# Editing an antibody Fv against a bacterial HMA domain

The target is a bacterial protein containing a heavy-metal-associated (HMA) domain. Its site is mostly helical, with adjoining loops and one strand residue.

Target sequence: MADQKVTLKVENMSCGHCSGMVQRTLEGIDGLKDISVDLEGKKAVFSADPSLAQTAADAVTDAGYPASVA

Starting Fv: VH: EVQLVESGGGLVQPGGSLRLSCAASGFDVKYSSIHWVRQAPGKGLEWVAGIFDVLGDLYYADSVKGRFTISADTSKNTAYLQMNSLRAEDTAVYYCARFLGNEYRPQYYWGQGTLVTVSS VL: DIQMTQSPSSLSASVGDRVTITCRASQFVESIFLAWYQQKPGKAPKLLIYGASYLQSGVPSRFSGSGSGTDFTLTISSLQPEDFATYYCQQRESYPYTFGQGTKVEIK

The two are predicted to dock like this:
């Protein structure tokens, strides 16, 4: 399937260190591209096959930042 | 269906070594945290070690640090606990577990456990 | 390290009783990192409550969780025969993850 824009709603993301950890977690997932973490908006956005959306949300949650696919 | 299946428990002498395996299905170990929790006979639960392979993070309880090593083989979707310099107080059932605390999609899974007995 | 202290360590109760178990953390724990488990002999722990107050799917509504910060409570509104077990709280605020020492609920 072609890559699509995926948005995650991210909780517990309160500082630059927190958004950096979310960024690094997403960068560790093969197939995610153009990753952007919005600290103020409590969101992360990336391009990926839609089948990776929940995997990404679960990984960010595992890192300590409860996340869901928006 | 998520499953965690522990193996590798058994009887070992003090000072010996043992390797536990946690075979996972229903999620990718590569992108997920895995934990080992133990329970000595008649006692409570004690978290032992955790791995989050995506960030290269390894965590250990002070009681096992320097003696136990947690690792993962993502090609086999399996986590391991290498236990060296075993002591009698390491005698326990060892569970592998996943703790994912999303309010909408909680994923708390435990294996059935594998018994490690450290005795002369 | 965050210590989790459960109270009481054990209790005896009759079917139909209201049971309250407390868990006190030595440091602040965000509610999203607090869970309650039930464990019966020879079995792995079973999740009851996650996020301090959310009831896990398939768990009877007589179980509830409350509290925040350092003080958390598990309540069983009307104890049933299948509820005689040991109960644990767990924090995941920080490593090492820690459990309370357990509360054994026994038949009176």
């Amino acid at each position: 399937m072609a890559d699509q824009k995926v948005t995650l709603k991210v909780e517990n993301m309160s500082c630059g260190h927190c958004s950096g950890m979310v960024q690094r977690t997403l960068e560790g997932i093969d197939g995610l591209k153009d990753i952007s973490v919005d600290l103020e908006g409590k969101k992360a956005v990336f391009s990926a096959d839609p089948s990776l959306a929940q995997t990404a949300a679960d990984a960010v949650t595992d890192a300590g930042y409860p996340a869901s696919v928006a | 269906e998520v499953q965690l299946v522990e193996s590798g428990g058994g009887l070992v002498q003090p000072g010996g070594s043992l390797r536990l395996s946690c075979a996972a299905s229903g999620f990718d170990v590569k992108y997920s945290s895995i934990h080992w929790v133990r329970q000595a006979p008649g006692k409570g639960l004690e978290w032992v070690a955790g791995i989050f392979d995506v960030l290269g993070d390894l965590y250990y309880a002070d009681s096992v640090k320097g003696r136990f090593t947690i690792s993962a083989d993502t090609s086999k979707n399996t986590a391991y606990l290498q236990m060296n310099s075993l002591r009698a107080e390491d005698t326990a059932v060892y569970y592998c577990a996943r703790f994912l605390g999303n309010e909408y999609r909680p994923q708390y899974y435990w294996g059935q456990g594998t018994l490690v007995t450290v005795s002369s | 390290d965050i210590q989790m202290t459960q109270s009481p360590s054990s209790l005896s109760a009759s079917v139909g009783d209201r049971v309250t178990i407390t868990c006190r953390a030595s440091q602040f724990v965000e509610s999203i990192f607090l869970a309650w488990y039930q464990q019966k002999p020879g079995k792995a722990p079973k999740l009851l409550i996650y996020g301090a107050s959310y009831l896990q799917s398939g768990v009877p509504s007589r179980f509830s969780g409350s509290g925040s910060g350092t003080d958390f409570t598990l309540t069983i509104s009307s104890l049933q025969p299948e509820d005689f077990a040991t109960y644990y709280c767990q924090q995941r605020e920080s490593y090492p993850y820690t459990f309370g020492q357990g509360t054994k609920v026994e038949i009176k």

All structures and binding effects here are computed rather than measured, and may be mistaken. Numbering is sequential along each chain. Binder residues carry VH or VL, and all others belong to the target. Each step edits the incumbent, the best design so far.

## Step 1: VH S32D, VL F33M

VH Ser32 grazes target Asp62, while VL Phe33 brushes Asn12 and Gly64. With these edits, predicted binding would be severely compromised. No reliable pose emerges, possibly because the new aspartate repels Asp62.

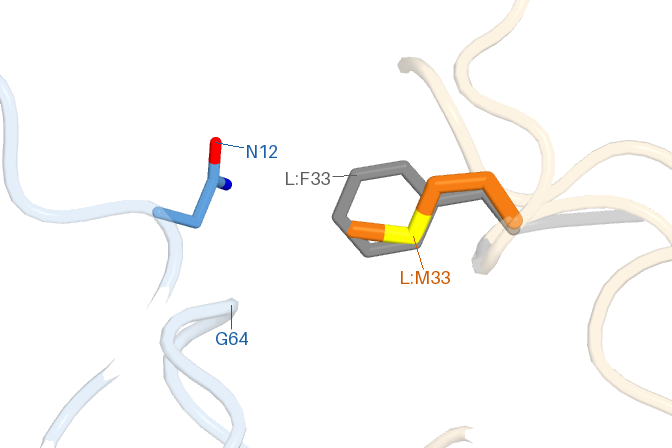
VL F33M overlaid on the earlier pose near Asn12 and Gly64, with the old side chain gray, the new orange and target residues blue. Dashes in these pictures mark polar contacts in a single prediction; the discussion ignores those that don't recur across predictions.

## Step 2: VH S32I, S33N, F52N, L100K

All four old residues meet target Asp62: VH Ser32 marginally, VH Ser33 by hydrogen bonding, and VH Phe52 and VH Leu100 by packing. The edits sharply weaken predicted affinity. The pose is uncertain, but losing the phenyl ring, which also covers Thr25, Ala59 and Ala63, plausibly costs nonpolar contact.

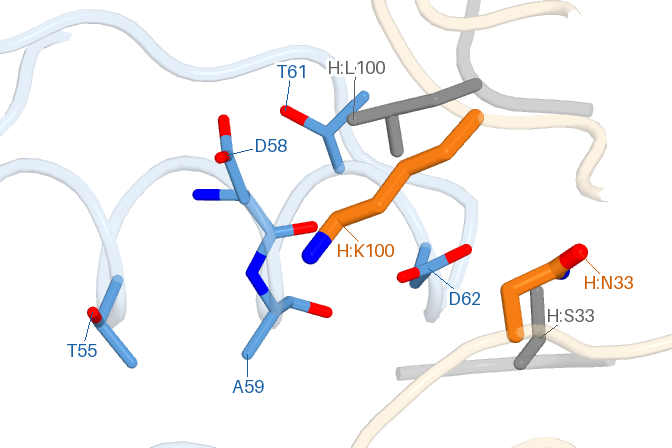
VH L100K and S33N overlaid on the earlier pose near target Asp58, Thr61 and Asp62.

## Step 3: VH Y31D, L55V

VH Tyr31 lies against target Ile29 and Thr55 and hydrogen-bonds to the Asp30 backbone; VH Leu55 rests on Arg24. The modelled consequence is greatly weakened binding. No clear pose forms, and both shorter side chains may fail to reach their partners.

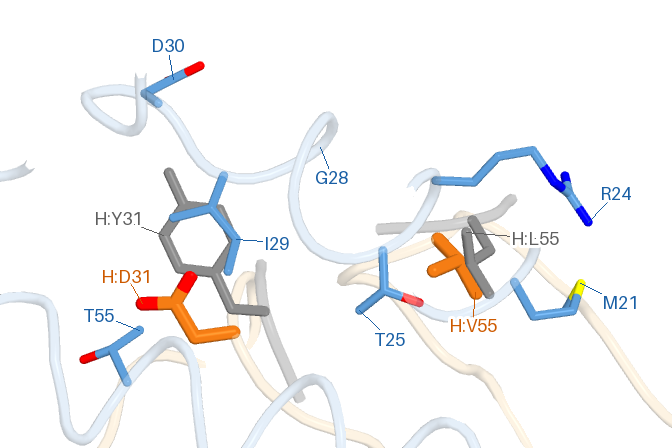
VH Y31D and L55V overlaid on the earlier pose near target Arg24, Ile29, Asp30 and Thr55.

## Step 4: VH S33A, L100N

VH Ser33 hydrogen-bonds to target Asp62 through backbone and side chain, and VH Leu100 contacts Asp58, Thr61 and Asp62. Predicted affinity goes up, and both edits are carried forward.

VH Ala33 keeps the backbone bond and sits against Asp62. VH Asn100 touches Thr61 and Asp62 and hydrogen-bonds to the latter, while VH Val54 leaves Thr25. An amide may suit this polar patch better than leucine, replacing the bond lost with the serine hydroxyl, though neither edit is tested alone.

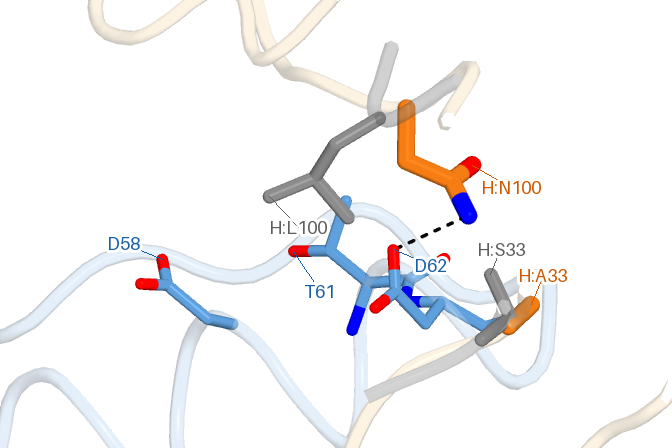
VH L100N and S33A with target Asp58, Thr61 and Asp62.

## Step 5: VH Y31F, D57N

VH Tyr31 bonds to the target's Asp30 backbone, and VH Asp57 skims Met21. Once these edits are in, computed affinity is far lower. The pose is unresolved. Phenylalanine keeps the ring, so the missing hydroxyl may matter, but so may the lost charge at VH 57.

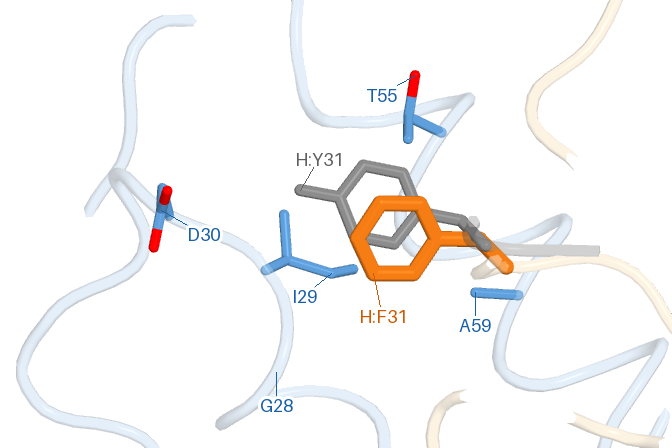
VH Y31F with target Ile29, Asp30 and Thr55.

## Step 6: VH S32Y, F52W, R105H, VL I32G

VH Ser32 and VH Phe52 adjoin target Asp62, VH Arg105 forms a salt bridge with Asp58, and VL Ile32 contacts Pro66. This variant's predicted affinity falls far below the incumbent's. Without a dependable pose, crowding by larger rings and loss of the salt bridge and proline contact are only candidate explanations.

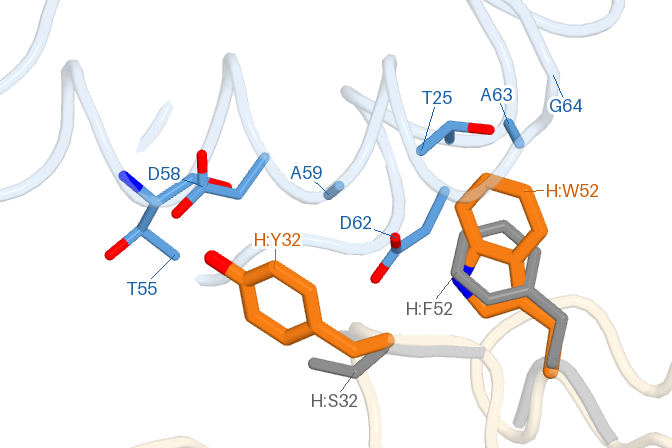
VH F52W and S32Y overlaid on the earlier pose near target Thr25, Asp58 and Asp62.

## Step 7: VH Y31L, S32N, V54A, R98G

VH Tyr31 covers target Ile29 and Thr55, and VH Val54 meets Gly28. VH Ser32 grazes Asp62, with which VH Arg98 pairs its charge. With these edits, modelled binding would suffer badly. The Fv finds no settled position, perhaps because a ring, nonpolar bulk and a positive charge disappear together.

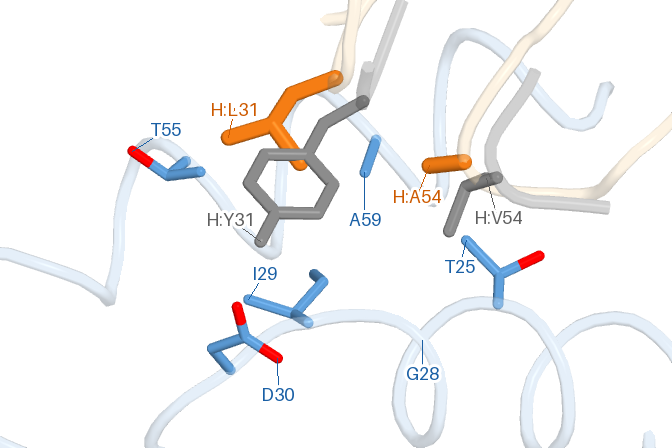
VH Y31L and V54A overlaid on the earlier pose near target Gly28, Ile29 and Thr55.

## Step 8: VH L55A, VL F33S

VH Leu55 leans on target Arg24, and VL Phe33 now rests against Asn12. The pair greatly weakens predicted affinity. New contacts cannot be assigned, but both smaller side chains probably give up packing.

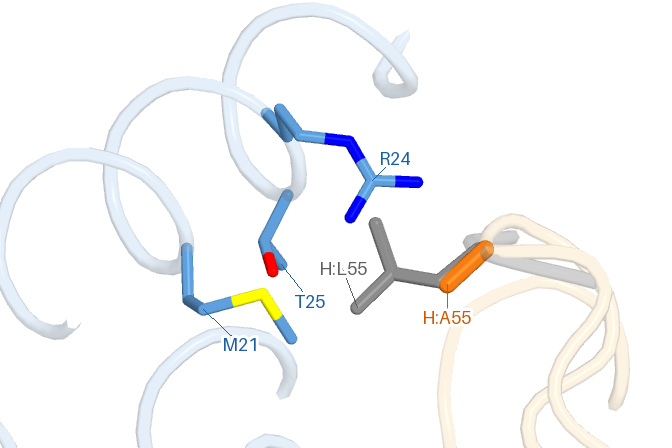
VH L55A overlaid on the earlier pose near target Met21, Arg24 and Thr25.

## Step 9: VH F52R, VL F33I

VH Phe52 covers target Thr25, Asp62 and Ala63; VL Phe33 contacts Asn12. The expected result is much weaker binding. No trustworthy pose remains. Despite the nearby aspartate, arginine may be a poor substitute for a ring lying over methyl groups.

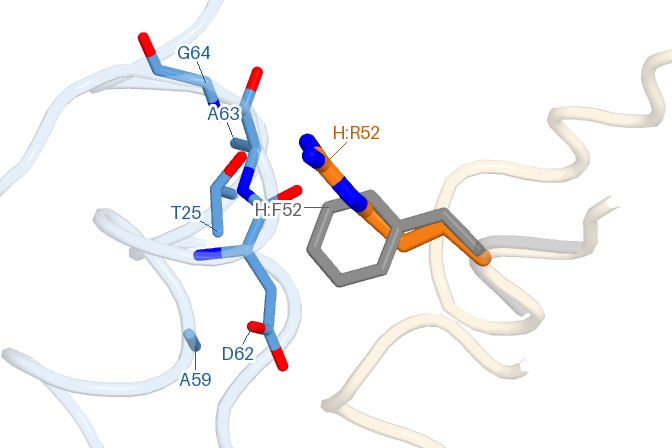
VH F52R overlaid on the earlier pose near target Thr25, Asp62 and Ala63.

## Step 10: VH S32R, D57E, G101A, N102T

VH Ser32 grazes target Asp62, VH Asp57 skims Met21, and VH Gly101 brushes Thr61 and Pro66. VH Asn102 hydrogen-bonds to the Ala67 backbone. Predicted affinity moves up, and this variant becomes the incumbent.

VH Arg32 lies against Asp58 and Asp62, forming salt bridges with both. VH Thr102 trades the backbone bond for contact with Pro66, while VH Glu57 and VH Ala101 stay marginal. VH Phe52 gains Ala59 and VH Leu55 gains Thr25. The salt bridges from VH Lys30 to Asp30 and VH Arg98 to Asp62 disappear, as does VH Asn100's packing against Asp62.

Arginine's broad, positive tip suits two carboxylates a helical turn apart. That is a plausible source of the gain, although the four edits cannot be separated.

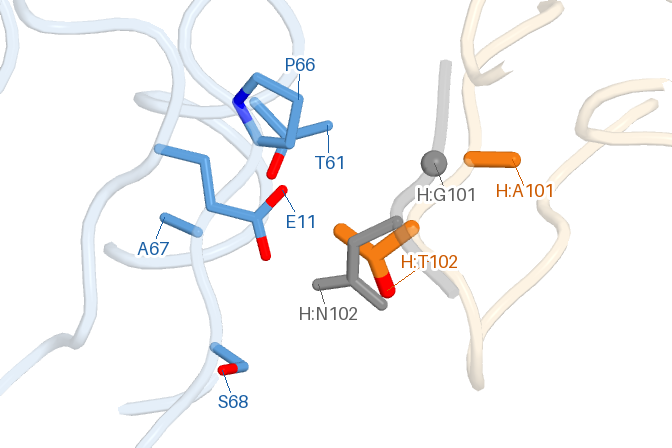
VH N102T and G101A with target Thr61, Pro66 and Ala67.

## Step 11: VH Y31Q, F52R

VH Tyr31 engages target Ile29, Asp30 and Thr55; VH Phe52 spans Thr25, Ala59, Asp62 and Ala63. Once both are replaced, computed affinity is much lower. The pose is undefined, and flexible polar chains probably cannot reproduce the rings' packing.

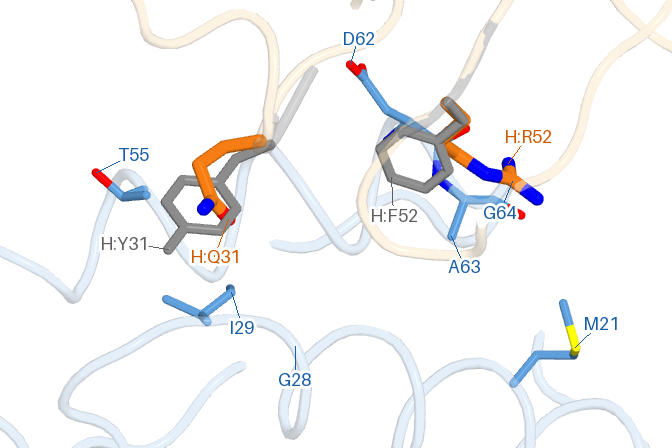
VH Y31Q and F52R overlaid on the earlier pose near target Ile29, Thr55, Asp62 and Ala63.

## Step 12: VH F52Y, L55S

VH Phe52 covers the patch around target Ala59 and Ala63, and VH Leu55 contacts Arg24 and Thr25. The variant's predicted affinity drops steeply relative to the incumbent. Its placement is unreliable. Burying a tyrosine hydroxyl may be costly, or losing the leucine may suffice.

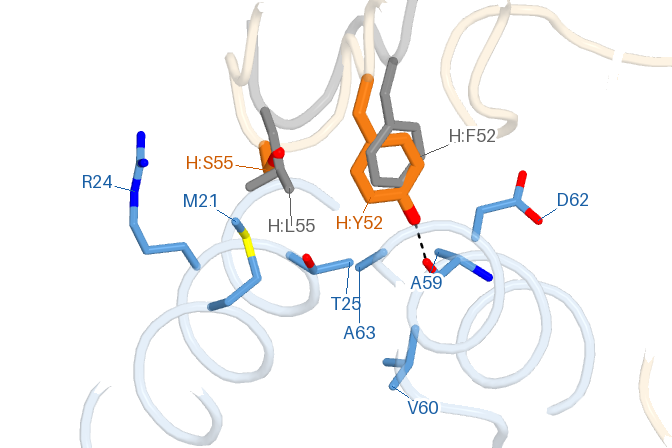
VH F52Y and L55S with target Arg24, Thr25, Ala59 and Ala63.

## Step 13: VH T102D, R105S

VH Thr102 rests on target Pro66, while VH Arg105 lies along Gln54 and pairs with Asp58. With these edits, predicted binding would be heavily compromised. VH Asp102 only brushes Thr61 and Ala67, and VH Ser105 makes no lasting contact. Lost packing, the missing salt bridge and a more negative loop facing an acidic helix probably all contribute.

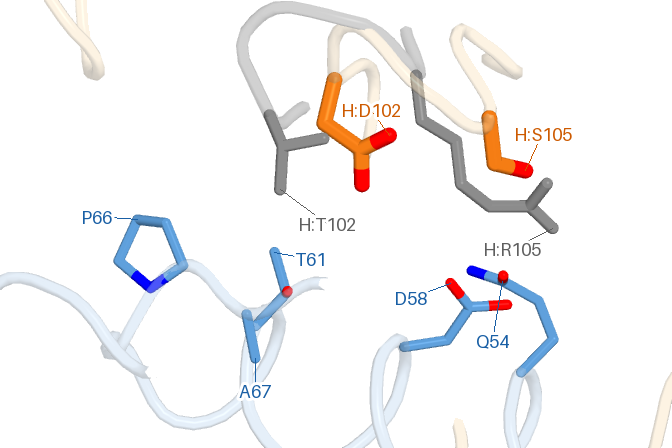
VH T102D and R105S with target Gln54, Asp58 and Pro66.

## Step 14: VH Y31W, F52I, V54W, VL F33M

VH Tyr31, VH Phe52 and VH Val54 cover target residues including Ile29, Ala59 and Gly28, respectively; VL Phe33 now meets Pro66. The set strongly reduces modelled affinity. No firm pose results, perhaps because two tryptophans are too bulky for this surface.

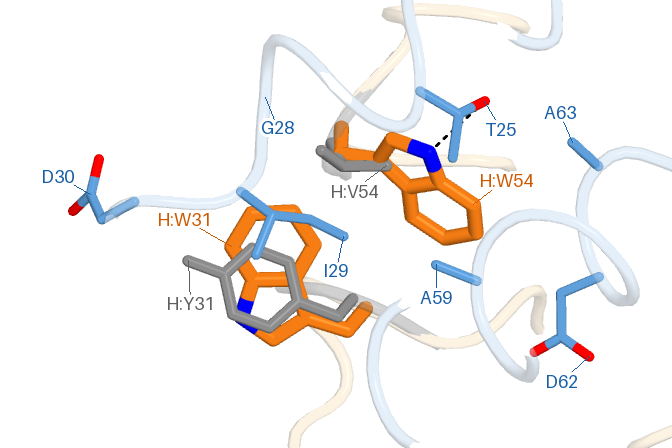
VH Y31W and V54W with target Gly28, Ile29 and Asp30.

## Step 15: VH R32H, F52M, T102Y, VL I32V

VH Arg32 bridges target Asp58 and Asp62, VH Phe52 covers the neighbouring alanines, and VH Thr102 and VL Ile32 contact Pro66. The predicted consequence is far weaker binding. The geometry is uncertain, but histidine, shorter and mostly neutral, is unlikely to hold both aspartates.

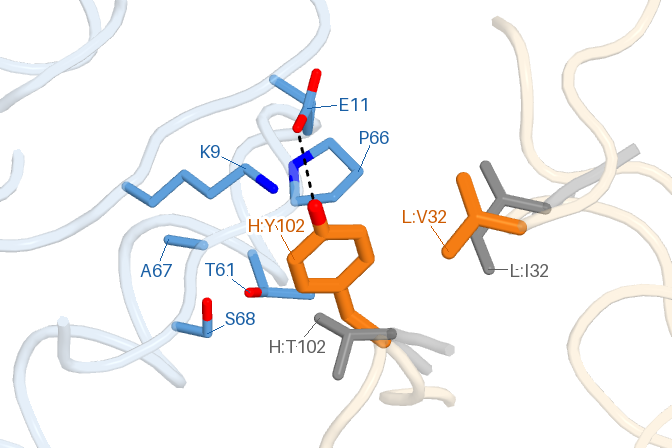
VH T102Y and VL I32V with target Thr61, Pro66 and Ala67.

## Step 16: VH L55F, T102P

VH Leu55 sits against target Arg24 and Thr25, and VH Thr102 against Pro66. Computed affinity goes sharply down. No convincing pose appears. The ring may fit poorly where leucine sits, or proline may distort CDR-H3.

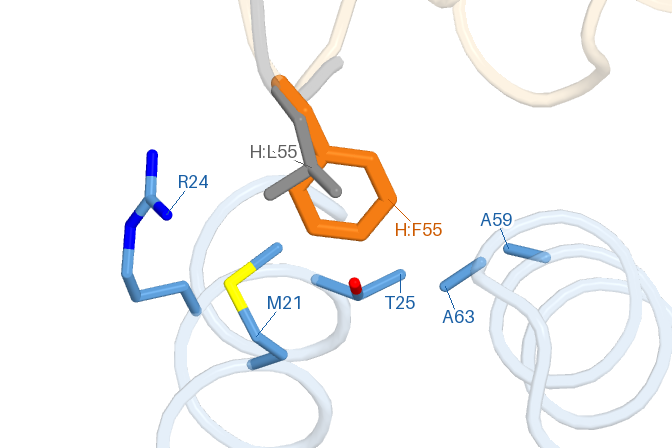
VH L55F overlaid on the earlier pose near target Met21, Arg24 and Thr25.

## Step 17: VH Y104E, VL R92H

Neither VH Tyr104 nor VL Arg92 touches the target consistently. Once both edits are in, predicted affinity is higher, and they are kept.

The new residues also lack persistent target contacts. Elsewhere, VH Thr102 adds Ala67 and VH Gln107 gains a hydrogen bond to Asp58, while VH Asn100 loses its bond to Asp62. Direct contacts do not explain the gain; a shift in CDR-H3 might.

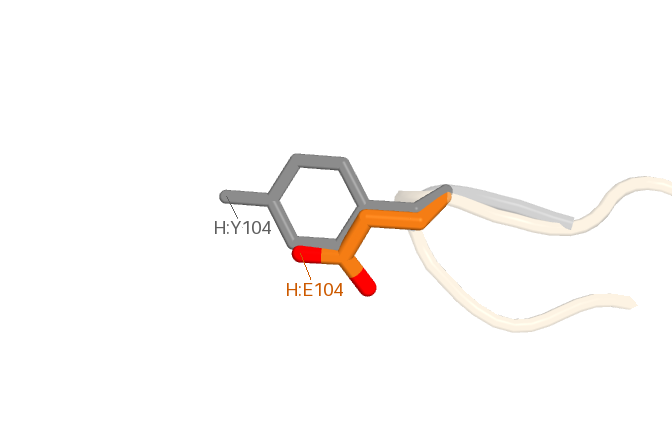
VH Y104E, with no target residue close enough to draw.

## The final design and what the target wants

The best design comes from step 17, with predicted binding far better than the start's. It carries VH S32R, S33A, D57E, L100N, G101A, N102T and Y104E, plus VL R92H.

Final Fv: VH: EVQLVESGGGLVQPGGSLRLSCAASGFDVKYRAIHWVRQAPGKGLEWVAGIFDVLGELYYADSVKGRFTISADTSKNTAYLQMNSLRAEDTAVYYCARFNATEERPQYYWGQGTLVTVSS VL: DIQMTQSPSSLSASVGDRVTITCRASQFVESIFLAWYQQKPGKAPKLLIYGASYLQSGVPSRFSGSGSGTDFTLTISSLQPEDFATYYCQQHESYPYTFGQGTKVEIK

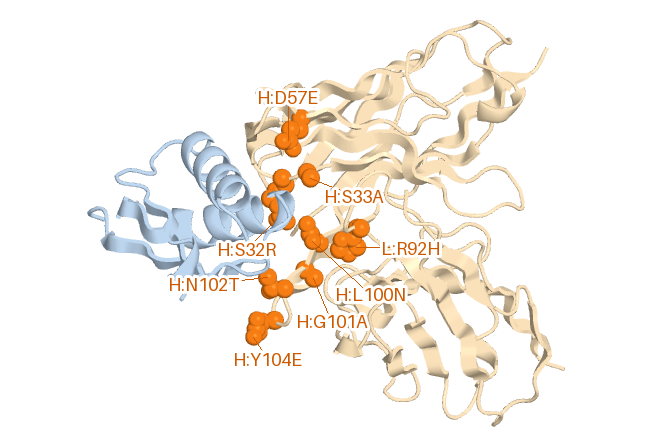
The final complex, with the target pale blue, the binder pale orange and side chains that differ from the start as orange spheres.

The predictions favor positive charge and hydrogen-bond donors along the target's acidic helix: VH Arg32 between Asp58 and Asp62, VH Arg105 and VH Gln107 at Asp58, the backbone of a small VH Ala33 at Asp62, and VH Asn100 at Thr61.

Around that centre they favor closely fitted packing: VH Tyr31 on Ile29 and Thr55 with its bond to Asp30, VH Phe52 over Thr25, Ala59 and Ala63, VH Val54 at Gly28, and VH Leu55 along Arg24 and Thr25. VH Thr102, VL Ile32 and VL Phe33 supply nonpolar surface against Pro66.

They disfavor acidic residues at VH 32 or 102, removing the arginines that pair with Asp58, and replacing VH Tyr31, VH Phe52, VH Leu55 or VL Phe33, even conservatively. Every step combines edits, so each single-position preference remains an inference.